Q: What chemical problem does this site on the UPF0102 protein JSR17_00070, from Pseudomonadota, pose for a nanobody?

A: A helix presents positively charged arginines beside tyrosine and histidine rings, with lysine and methionine on a nearby loop. A binder has to accommodate charge and nonpolar surface close together. The structures and binding effects discussed here are all computed, not measured.

Q: The target sequence is: MFKEPPFSPKPTHLEGKKQSPTQSKGHFAETLALEYLQKNGLKYITRQFSCKMGEIDLIMQDINEVVFVEVRSLTNPQYGEPFETITYGKQRKILRTARYFLHCYPWTNEYSARIDVVSISGNQLNPKITWIPNAFGVE

The starting nanobody is: EVQLVESGGGLVQAGGSLRLSCAASGSISSADFIGWYRQAPGKQRVVVASIRSNGSLRYSNSVKGRFTISRDNAKNTVYLQMNSLKPEDTAVYYCWLFEIDADDYWGQGTQVTVSS

Predicted structure:
């Protein structure tokens, strides 16, 4: 149960600057991940939550969990490789940004939290989506 | 690097009180958050209470009205006054300090056991 939609976190300033080709590809992958997760029952909270230390691509709700989602777009979709392991440094940034979110928004006190990874491979006509729930620990 | 040392845990009867202390090896006045988490057996570590850099306080719903977090910046110490304790409060309590430009710091924990 989600008591109220959160007020948007302090957003990264995206206006006034057109997306680069790389950012446009990431936005496409993020949109696919969002739609996929919604089809699987997760509810949208916010996207591109950022602070000084990092950014969380998507934040979703699964029943009584806040789900922080890292979306990855693989650079060689023709090979269909398993997604690359996220580095310890990247994992640490995601975890710290997630804790920051949880402490900025007190409504989350009643929820547990987890981190999921969604990898998008293939091309825009034939995307393959791989969803890894609880991909690494929140602790 | 900041080291955090908790004290004040122990065994207490339901309805009783305990006061936890967390001594920091460095200044706590610049922390973005400082506070307490707890971990019950077989459960994930969850927030209990915290103090934001602007002084605002946060309490989980399960402890609101019973627990009070405070700090003494001169002593680099944060406190958790726990009143009206319940068996559900049994857990290891961890002090936590968060700095946006550095890292998270955790104490080793202090056990609180509330007997019925």
């Amino acid at each position: 149960m989600f008591k109220e939609p959160p007020f948007s976190p302090k957003p990264t300033h995206l206006e006034g600057k057109k997306q680069s080709p790389t950012q446009s590809k990431g936005h496409f992958a993020e949109t696919l991940a969002l739609e996929y997760l919604q089809k699987n029952g997760l509810k949208y909270i916010t996207r591109q939550f950022s602070c000084k230390m990092g950014e969380i691509d998507l934040i979703m709700q699964d029943i009584n969990e806040v789900v922080f989602v890292e979306v990855r777009s693989l650079t060689n979709p023709q090979y269909g490789e398993p997604f690359e392991t996220i580095t310890y440094g990247k994992q640490r940034k995601i975890l710290r940004t997630a804790r920051y979110f949880l402490h900025c928004y007190p409504w989350t006190n009643e929820y547990s939290a987890r981190i999921d990874v969604v990898s998008i491979s293939g091309n825009q006509l034939n995307p393959k989506i791989t969803w890894i729930p609880n991909a690494f620990g929140v602790e | 690097e900041v080291q955090l040392v908790e004290s004040g845990g122990g065994l207490v009867q339901a309805g009783g009180s305990l006061r936890l202390s967390c001594a920091a090896s460095g200044s706590i006045s610049s922390a973005d958050f400082i506070g307490w988490y707890r971990q019950a057996p077989g459960k994930q570590r969850v927030v209990v209470a915290s103090i934001r850099s602007n002084g605002s306080l946060r309490y989980s719903n399960s402890v609101k009205g019973r627990f009070t977090i405070s700090r003494d910046n001169a002593k680099n110490t944060v406190y958790l006054q726990m009143n009206s304790l319940k068996p559900e409060d049994t857990a290891v309590y961890y002090c936590w300090l968060f700095e946006i430009d550095a890292d998270d710091y955790w104490g080793q924990g202090t056990q609180v056991t509330v007997s019925s």

How are mutations compared?

A: Each round alters the template, the best design so far. Mutations are always in the binder, and numbering runs sequentially along each chain, without an antibody scheme.

Q: Round one is R58N/D101E. In CDR2, R58 hydrogen-bonds to the backbone of target L102 and touches N109; in CDR3, D101 forms a salt bridge with target K52. Tell me what the pair does to predicted affinity.

A: Raises it, and this becomes the template. N58 touches target P106 and hydrogen-bonds to N109, while E101 keeps the salt bridge. Framework residues Q44, V47 and N61 add contacts. Shedding positive charge may suit this basic site, but neither mutation is isolated.

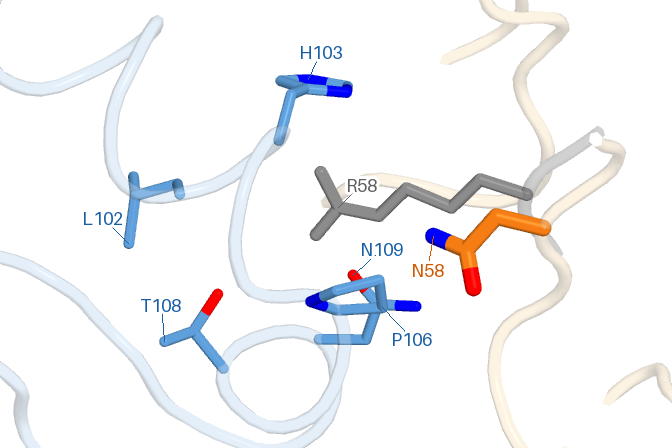
R58N near target L102, P106 and N109, with the old side chain gray, the new one orange and target residues blue. Here and below, any dashes link polar atoms that lie close in one sampled model; the text goes by what most predictions agree on, which may be fewer bonds.

Q: R52, in CDR2, only grazes target Y100 and C104, while D104, in CDR3, pairs with target R96 and R99. Is R52N/D104P likely to make the binder stickier?

A: No, likely far less sticky, with no reliable pose. Proline cannot form salt bridges and constrains the backbone, though R52N may also contribute.

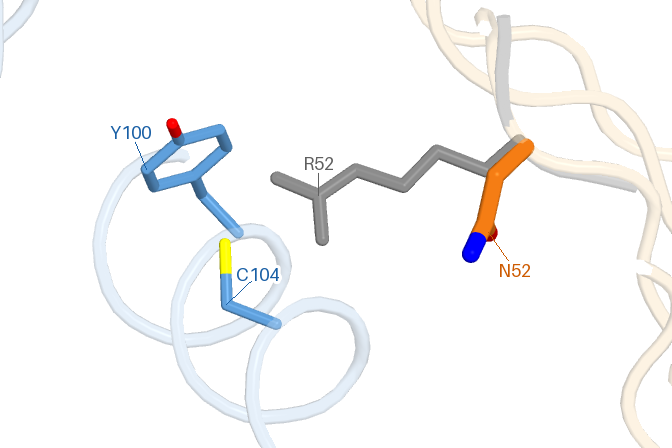
R52N overlaid on the template's pose, beside target Y100 and C104.

Q: E99, in CDR3, has a backbone hydrogen bond with target R96. Does E99S strengthen modelled binding?

A: No, predicted binding stays about the same, so the template stands. Serine keeps that bond, suggesting the glutamate side chain adds little.

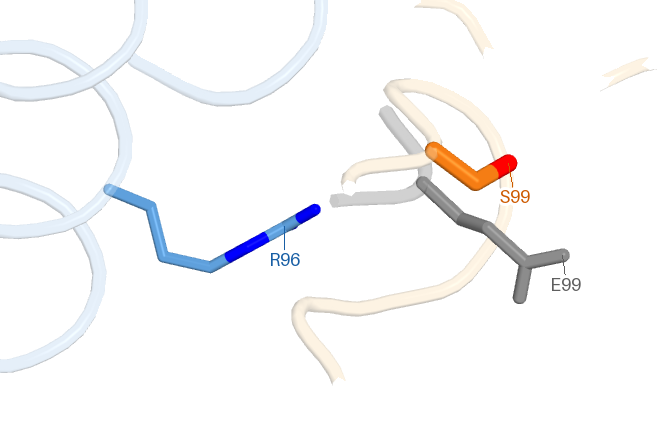
E99S beside target R96.

Q: Next is R52H/I100V. R52 has its faint contacts, and I100, in CDR3, lies against target K52, M53 and Y100. Is predicted binding gained or reduced?

A: Gained, and both mutations carry forward. H52 hydrogen-bonds to target Y100. V100 keeps the isoleucine's partners and adds target R96, including a backbone hydrogen bond. The pose shifts: binder D32 pairs with target K52, F33 reaches C104 and F98 reaches R99, while Y37 and Q44 lose contacts and N58 loses its hydrogen bond. The smaller side chains may let the loops settle closer, but the credit cannot be divided.

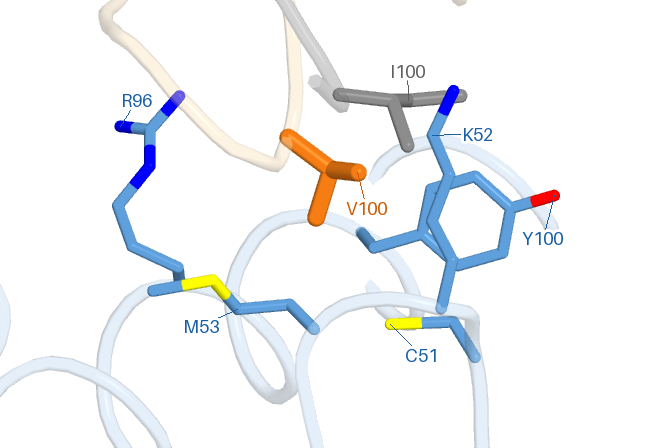
I100V among target K52, M53, R96 and Y100.

Q: F33, in CDR1, rests against target Y100, H103 and C104; F98, in CDR3, against target R96, R99, Y100 and H103. Is F33W/F98R expected to be a stronger binder than the template, or a weaker one?

A: A much weaker one in the prediction, with no dependable placement. Arginine would bring positive charge up to the target's arginines, and tryptophan may crowd the helix.

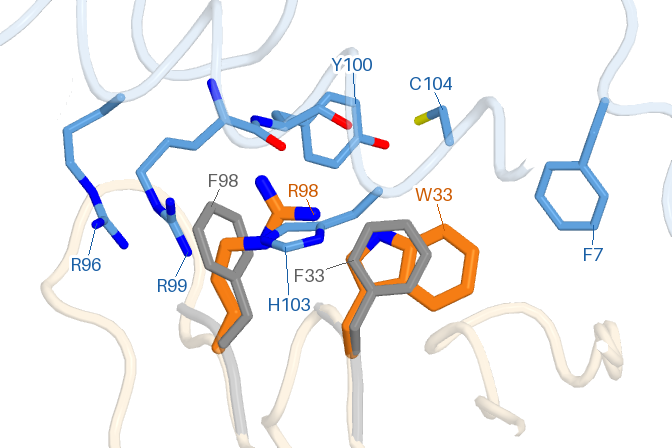
F33W/F98R overlaid on the template's pose, near target R96, R99, Y100 and H103.

Q: H52 hydrogen-bonds to target Y100, and W96, in CDR3, touches target H103. Tell me what H52W/W96Q does to computed affinity.

A: Lowers it sharply in the model, leaving the pose uncertain. Tryptophan may be too large at 52, while glutamine removes an aromatic partner for target H103.

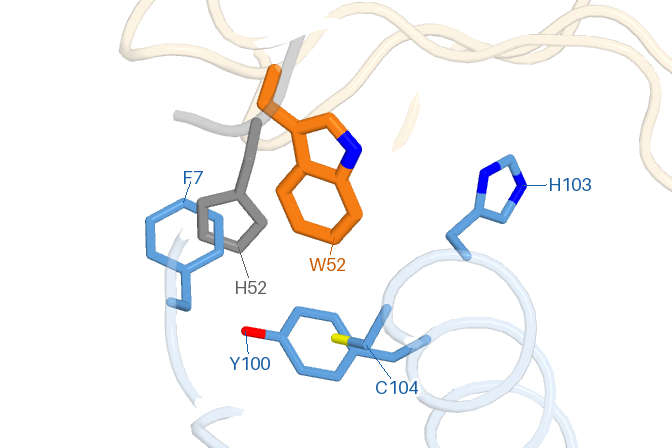
H52W near target F7, Y100, H103 and C104.

Q: F98 covers the target helix, and V100 sits between that helix and the target's K52 and M53. Is F98T/V100I likely to make the binder stickier?

A: No, likely much less sticky; no convincing complex emerges. Earlier templates tolerate isoleucine at 100, so losing the ring at 98 is the likelier cause.

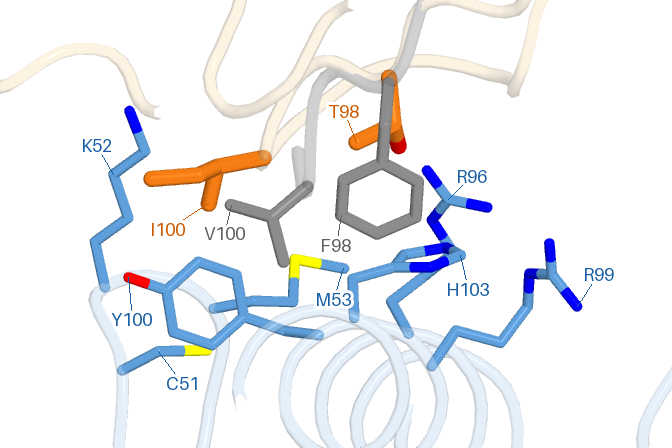
F98T/V100I overlaid on the template's pose, near target M53, R96, Y100 and H103.

Q: H52Q/D104A replaces the partner of target Y100 and the acid facing target R96 and R99. Does it strengthen predicted binding?

A: No, predicted binding gets far weaker, and the pose is unreliable. Alanine cannot balance the arginines, and glutamine may not reproduce histidine's geometry. Either could be responsible.

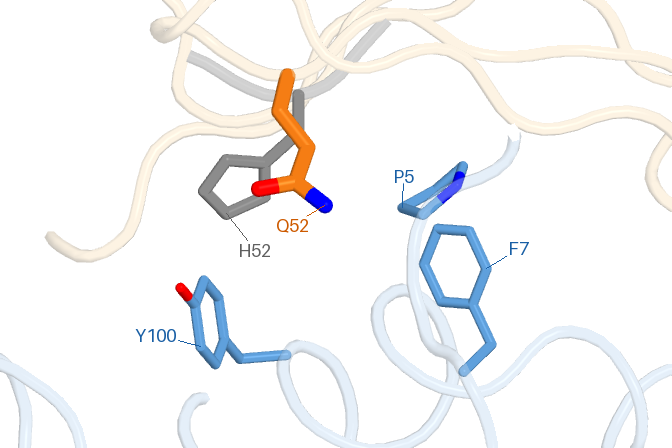
H52Q overlaid on the template's pose, near target P5, F7 and Y100.

Q: F33Y adds a hydroxyl to the ring touching target Y100, H103 and C104. Is modelled binding gained or reduced?

A: Greatly reduced in the model, with no trustworthy pose. This mutation stands alone, so the position appears to lack room, or a polar partner, for the hydroxyl.

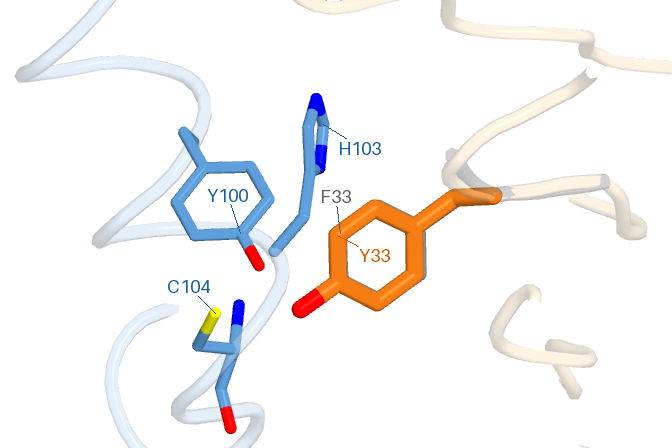
F33Y overlaid on the template's pose, beside target Y100, H103 and C104.

Q: E101 now leans on target K52 and M53, and D103, in CDR3, has a backbone hydrogen bond with target R96. Is E101F/D103S predicted to be a stronger binder or a weaker one?

A: A weaker one, as predicted here. F101 keeps the same neighbours, but S103 only brushes target R96. Framework V46 and V47 gain contacts without compensating. Removing two acids from this basic site plausibly costs attraction.

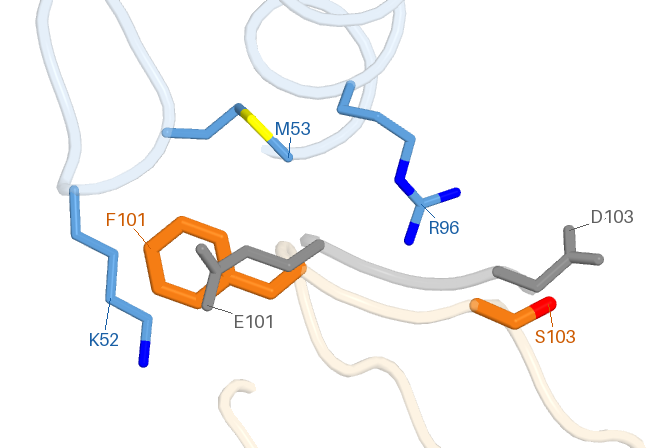
E101F/D103S near target K52, M53 and R96.

Q: D32, in CDR1, pairs with target K52 and touches Y100; L57, in CDR2, has no lasting contact. Tell me what D32P/L57Y does to predicted affinity.

A: Lowers it greatly, with no clear docking position. Proline removes the charge and may distort CDR1 beside F33. The part L57Y plays is unknown.

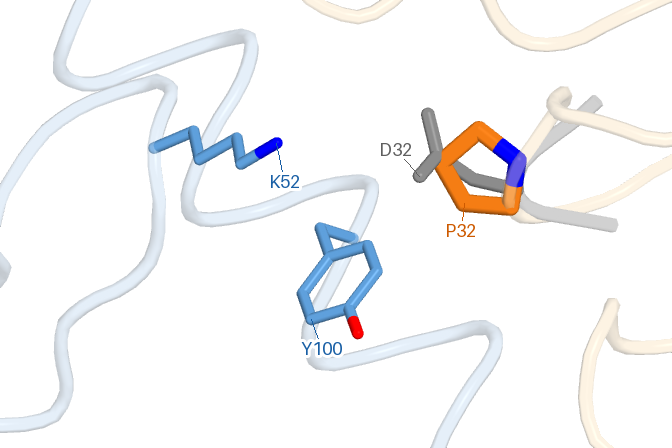
D32P beside target K52 and Y100.

Q: H52 bonds to target Y100, and E99 to target R96 through the backbone. Is H52L/E99Q likely to make the binder stickier?

A: No, likely far less sticky, and the model finds no secure pose. Since serine is tolerated at 99, suspicion falls on leucine, whose side chain cannot hydrogen-bond.

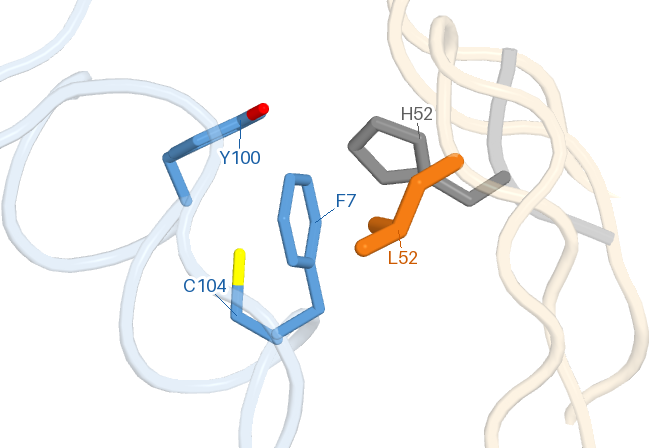
H52L near target F7, Y100 and C104.

Q: F33H/F98H changes both phenyl rings flanking target Y100 and H103. Does it strengthen computed binding?

A: No, computed binding gets much weaker, without a credible pose. Histidine is smaller and more polar, so aromaticity alone seems insufficient at one or both positions.

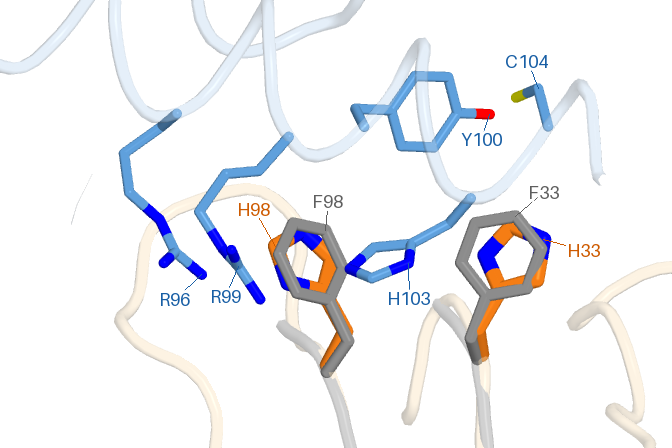
F33H/F98H overlaid on the template's pose, near target R96, Y100, H103 and C104.

Q: F98W enlarges the ring contacting target R96, R99, Y100 and H103. Is predicted binding gained or reduced?

A: Reduced. W98 keeps those partners except R96, and the pose shifts. Binder A102 gains a backbone hydrogen bond with target R96, but E99 loses its own, and D104 loses its salt bridge there. The larger ring probably displaces CDR3.

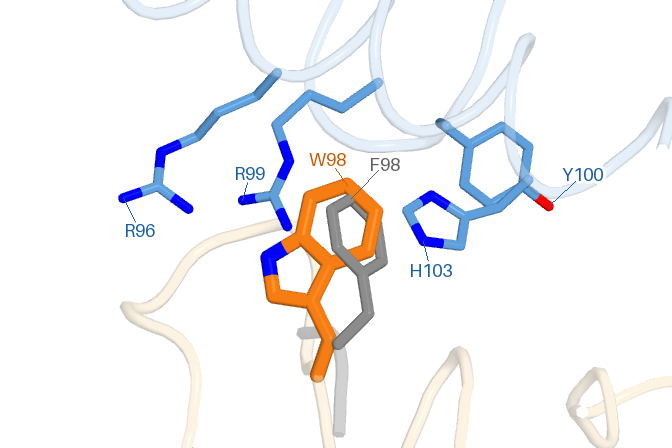
F98W among target R96, R99, Y100 and H103.

Q: N58 now touches only target P106. Is N58W expected to be a stronger binder or a weaker one?

A: A stronger one by prediction, and it becomes the template. W58 keeps target P106 and reaches P6 and F7, in a loop near the target's N-terminus. Binder F33, H52 and S56 also meet F7. The broad indole seems to gather these nonpolar rings into a cluster.

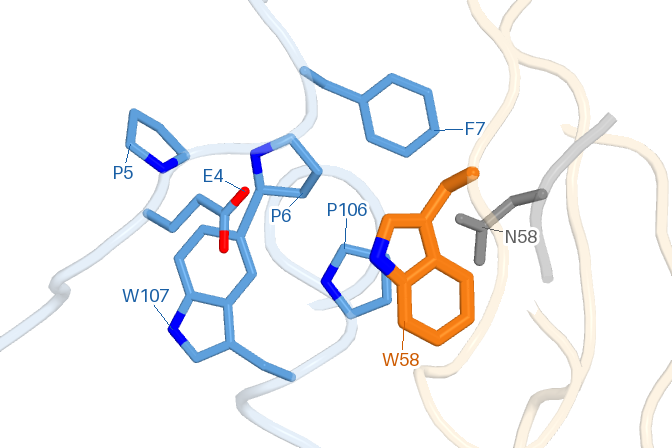
N58W near target P6, F7, P106 and W107.

Q: S56, in CDR2, touches target F7, and F98 still covers the helix. Tell me what S56N/F98M does to modelled affinity.

A: Lowers it steeply in the model, and the placement is doubtful. Flexible methionine may be a poor substitute for a flat ring, although asparagine could also disturb target F7.

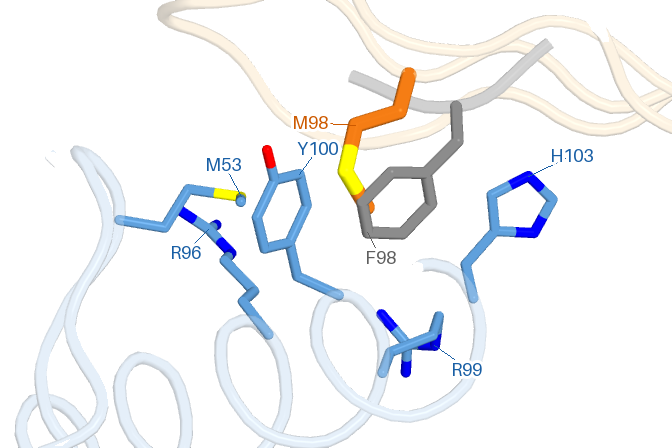
F98M near target M53, R96, R99, Y100 and H103.

Q: H52 and S56 both touch target F7, and H52 still bonds to Y100. Is H52T/S56L likely to make the binder stickier?

A: No, likely much less sticky. Neither new residue holds a consistent contact, and a new salt bridge between binder D103 and target R96 does not compensate. Threonine may be too short, or leucine too bulky.

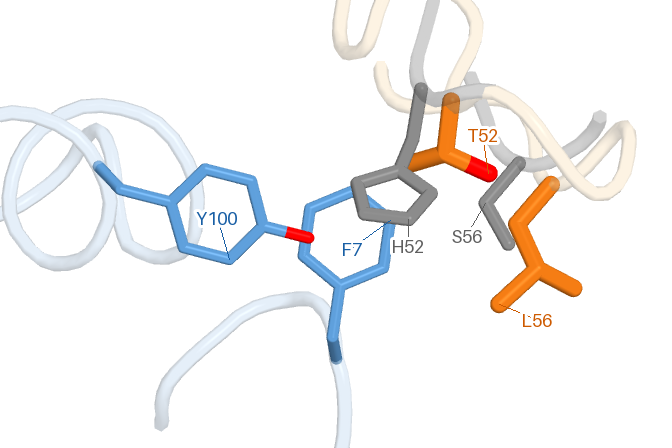
H52T/S56L near target F7 and Y100.

Q: F98T/V100I returns, now with W58 present. F98 still meets the target helix, and V100 the target's K52, M53, R96 and Y100. Does it strengthen predicted binding?

A: No, predicted binding again gets far weaker, with no reliable pose. The contacts around W58 apparently cannot make up for these CDR3 changes.

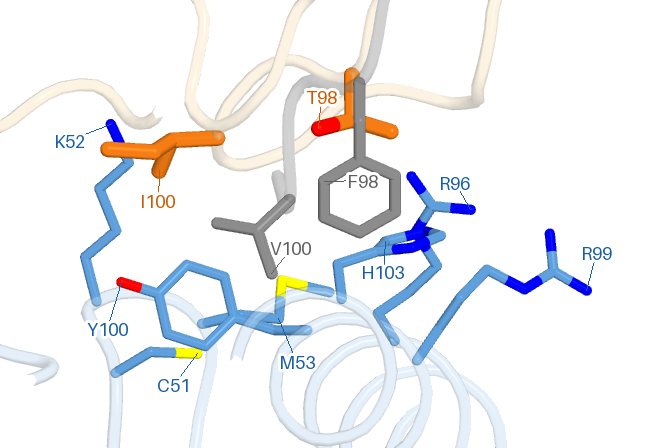
F98T/V100I overlaid on the template's pose, near target K52, M53, R96 and Y100.

Q: Which design is best overall?

A: The N58W template, differing from the start by R52H/R58W/I100V/D101E. Its predicted binding is far better, though its modelled interface is only moderately certain.

Its sequence is: EVQLVESGGGLVQAGGSLRLSCAASGSISSADFIGWYRQAPGKQRVVVASIHSNGSLWYSNSVKGRFTISRDNAKNTVYLQMNSLKPEDTAVYYCWLFEVEADDYWGQGTQVTVSS

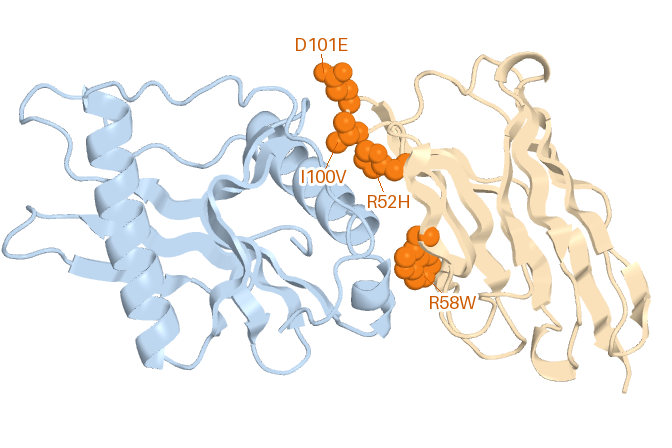
The final complex, with the target pale blue, the binder pale orange and side chains differing from the start as orange spheres.

Q: What does this target want from a binder?

A: The predictions favor phenylalanines at binder positions 33 and 98 around target Y100 and H103, with W96 alongside. They favor tryptophan at 58 against target P6, F7 and P106. Histidine at 52, bonding to target Y100, and compact valine at 100 are favored as a pair.

Acids appear to suit the charged edge, with D32 facing target K52 and D104 facing R96 and R99, though neither is tested alone. Position 99 works through its backbone and accepts serine.

The clearest things to avoid are a hydroxyl on F33 and a larger ring at 98. Paired mutations also caution against smaller, flexible or charged residues at 98, replacing H52, enlarging S56, and trading the loops' acids for proline or other neutral residues.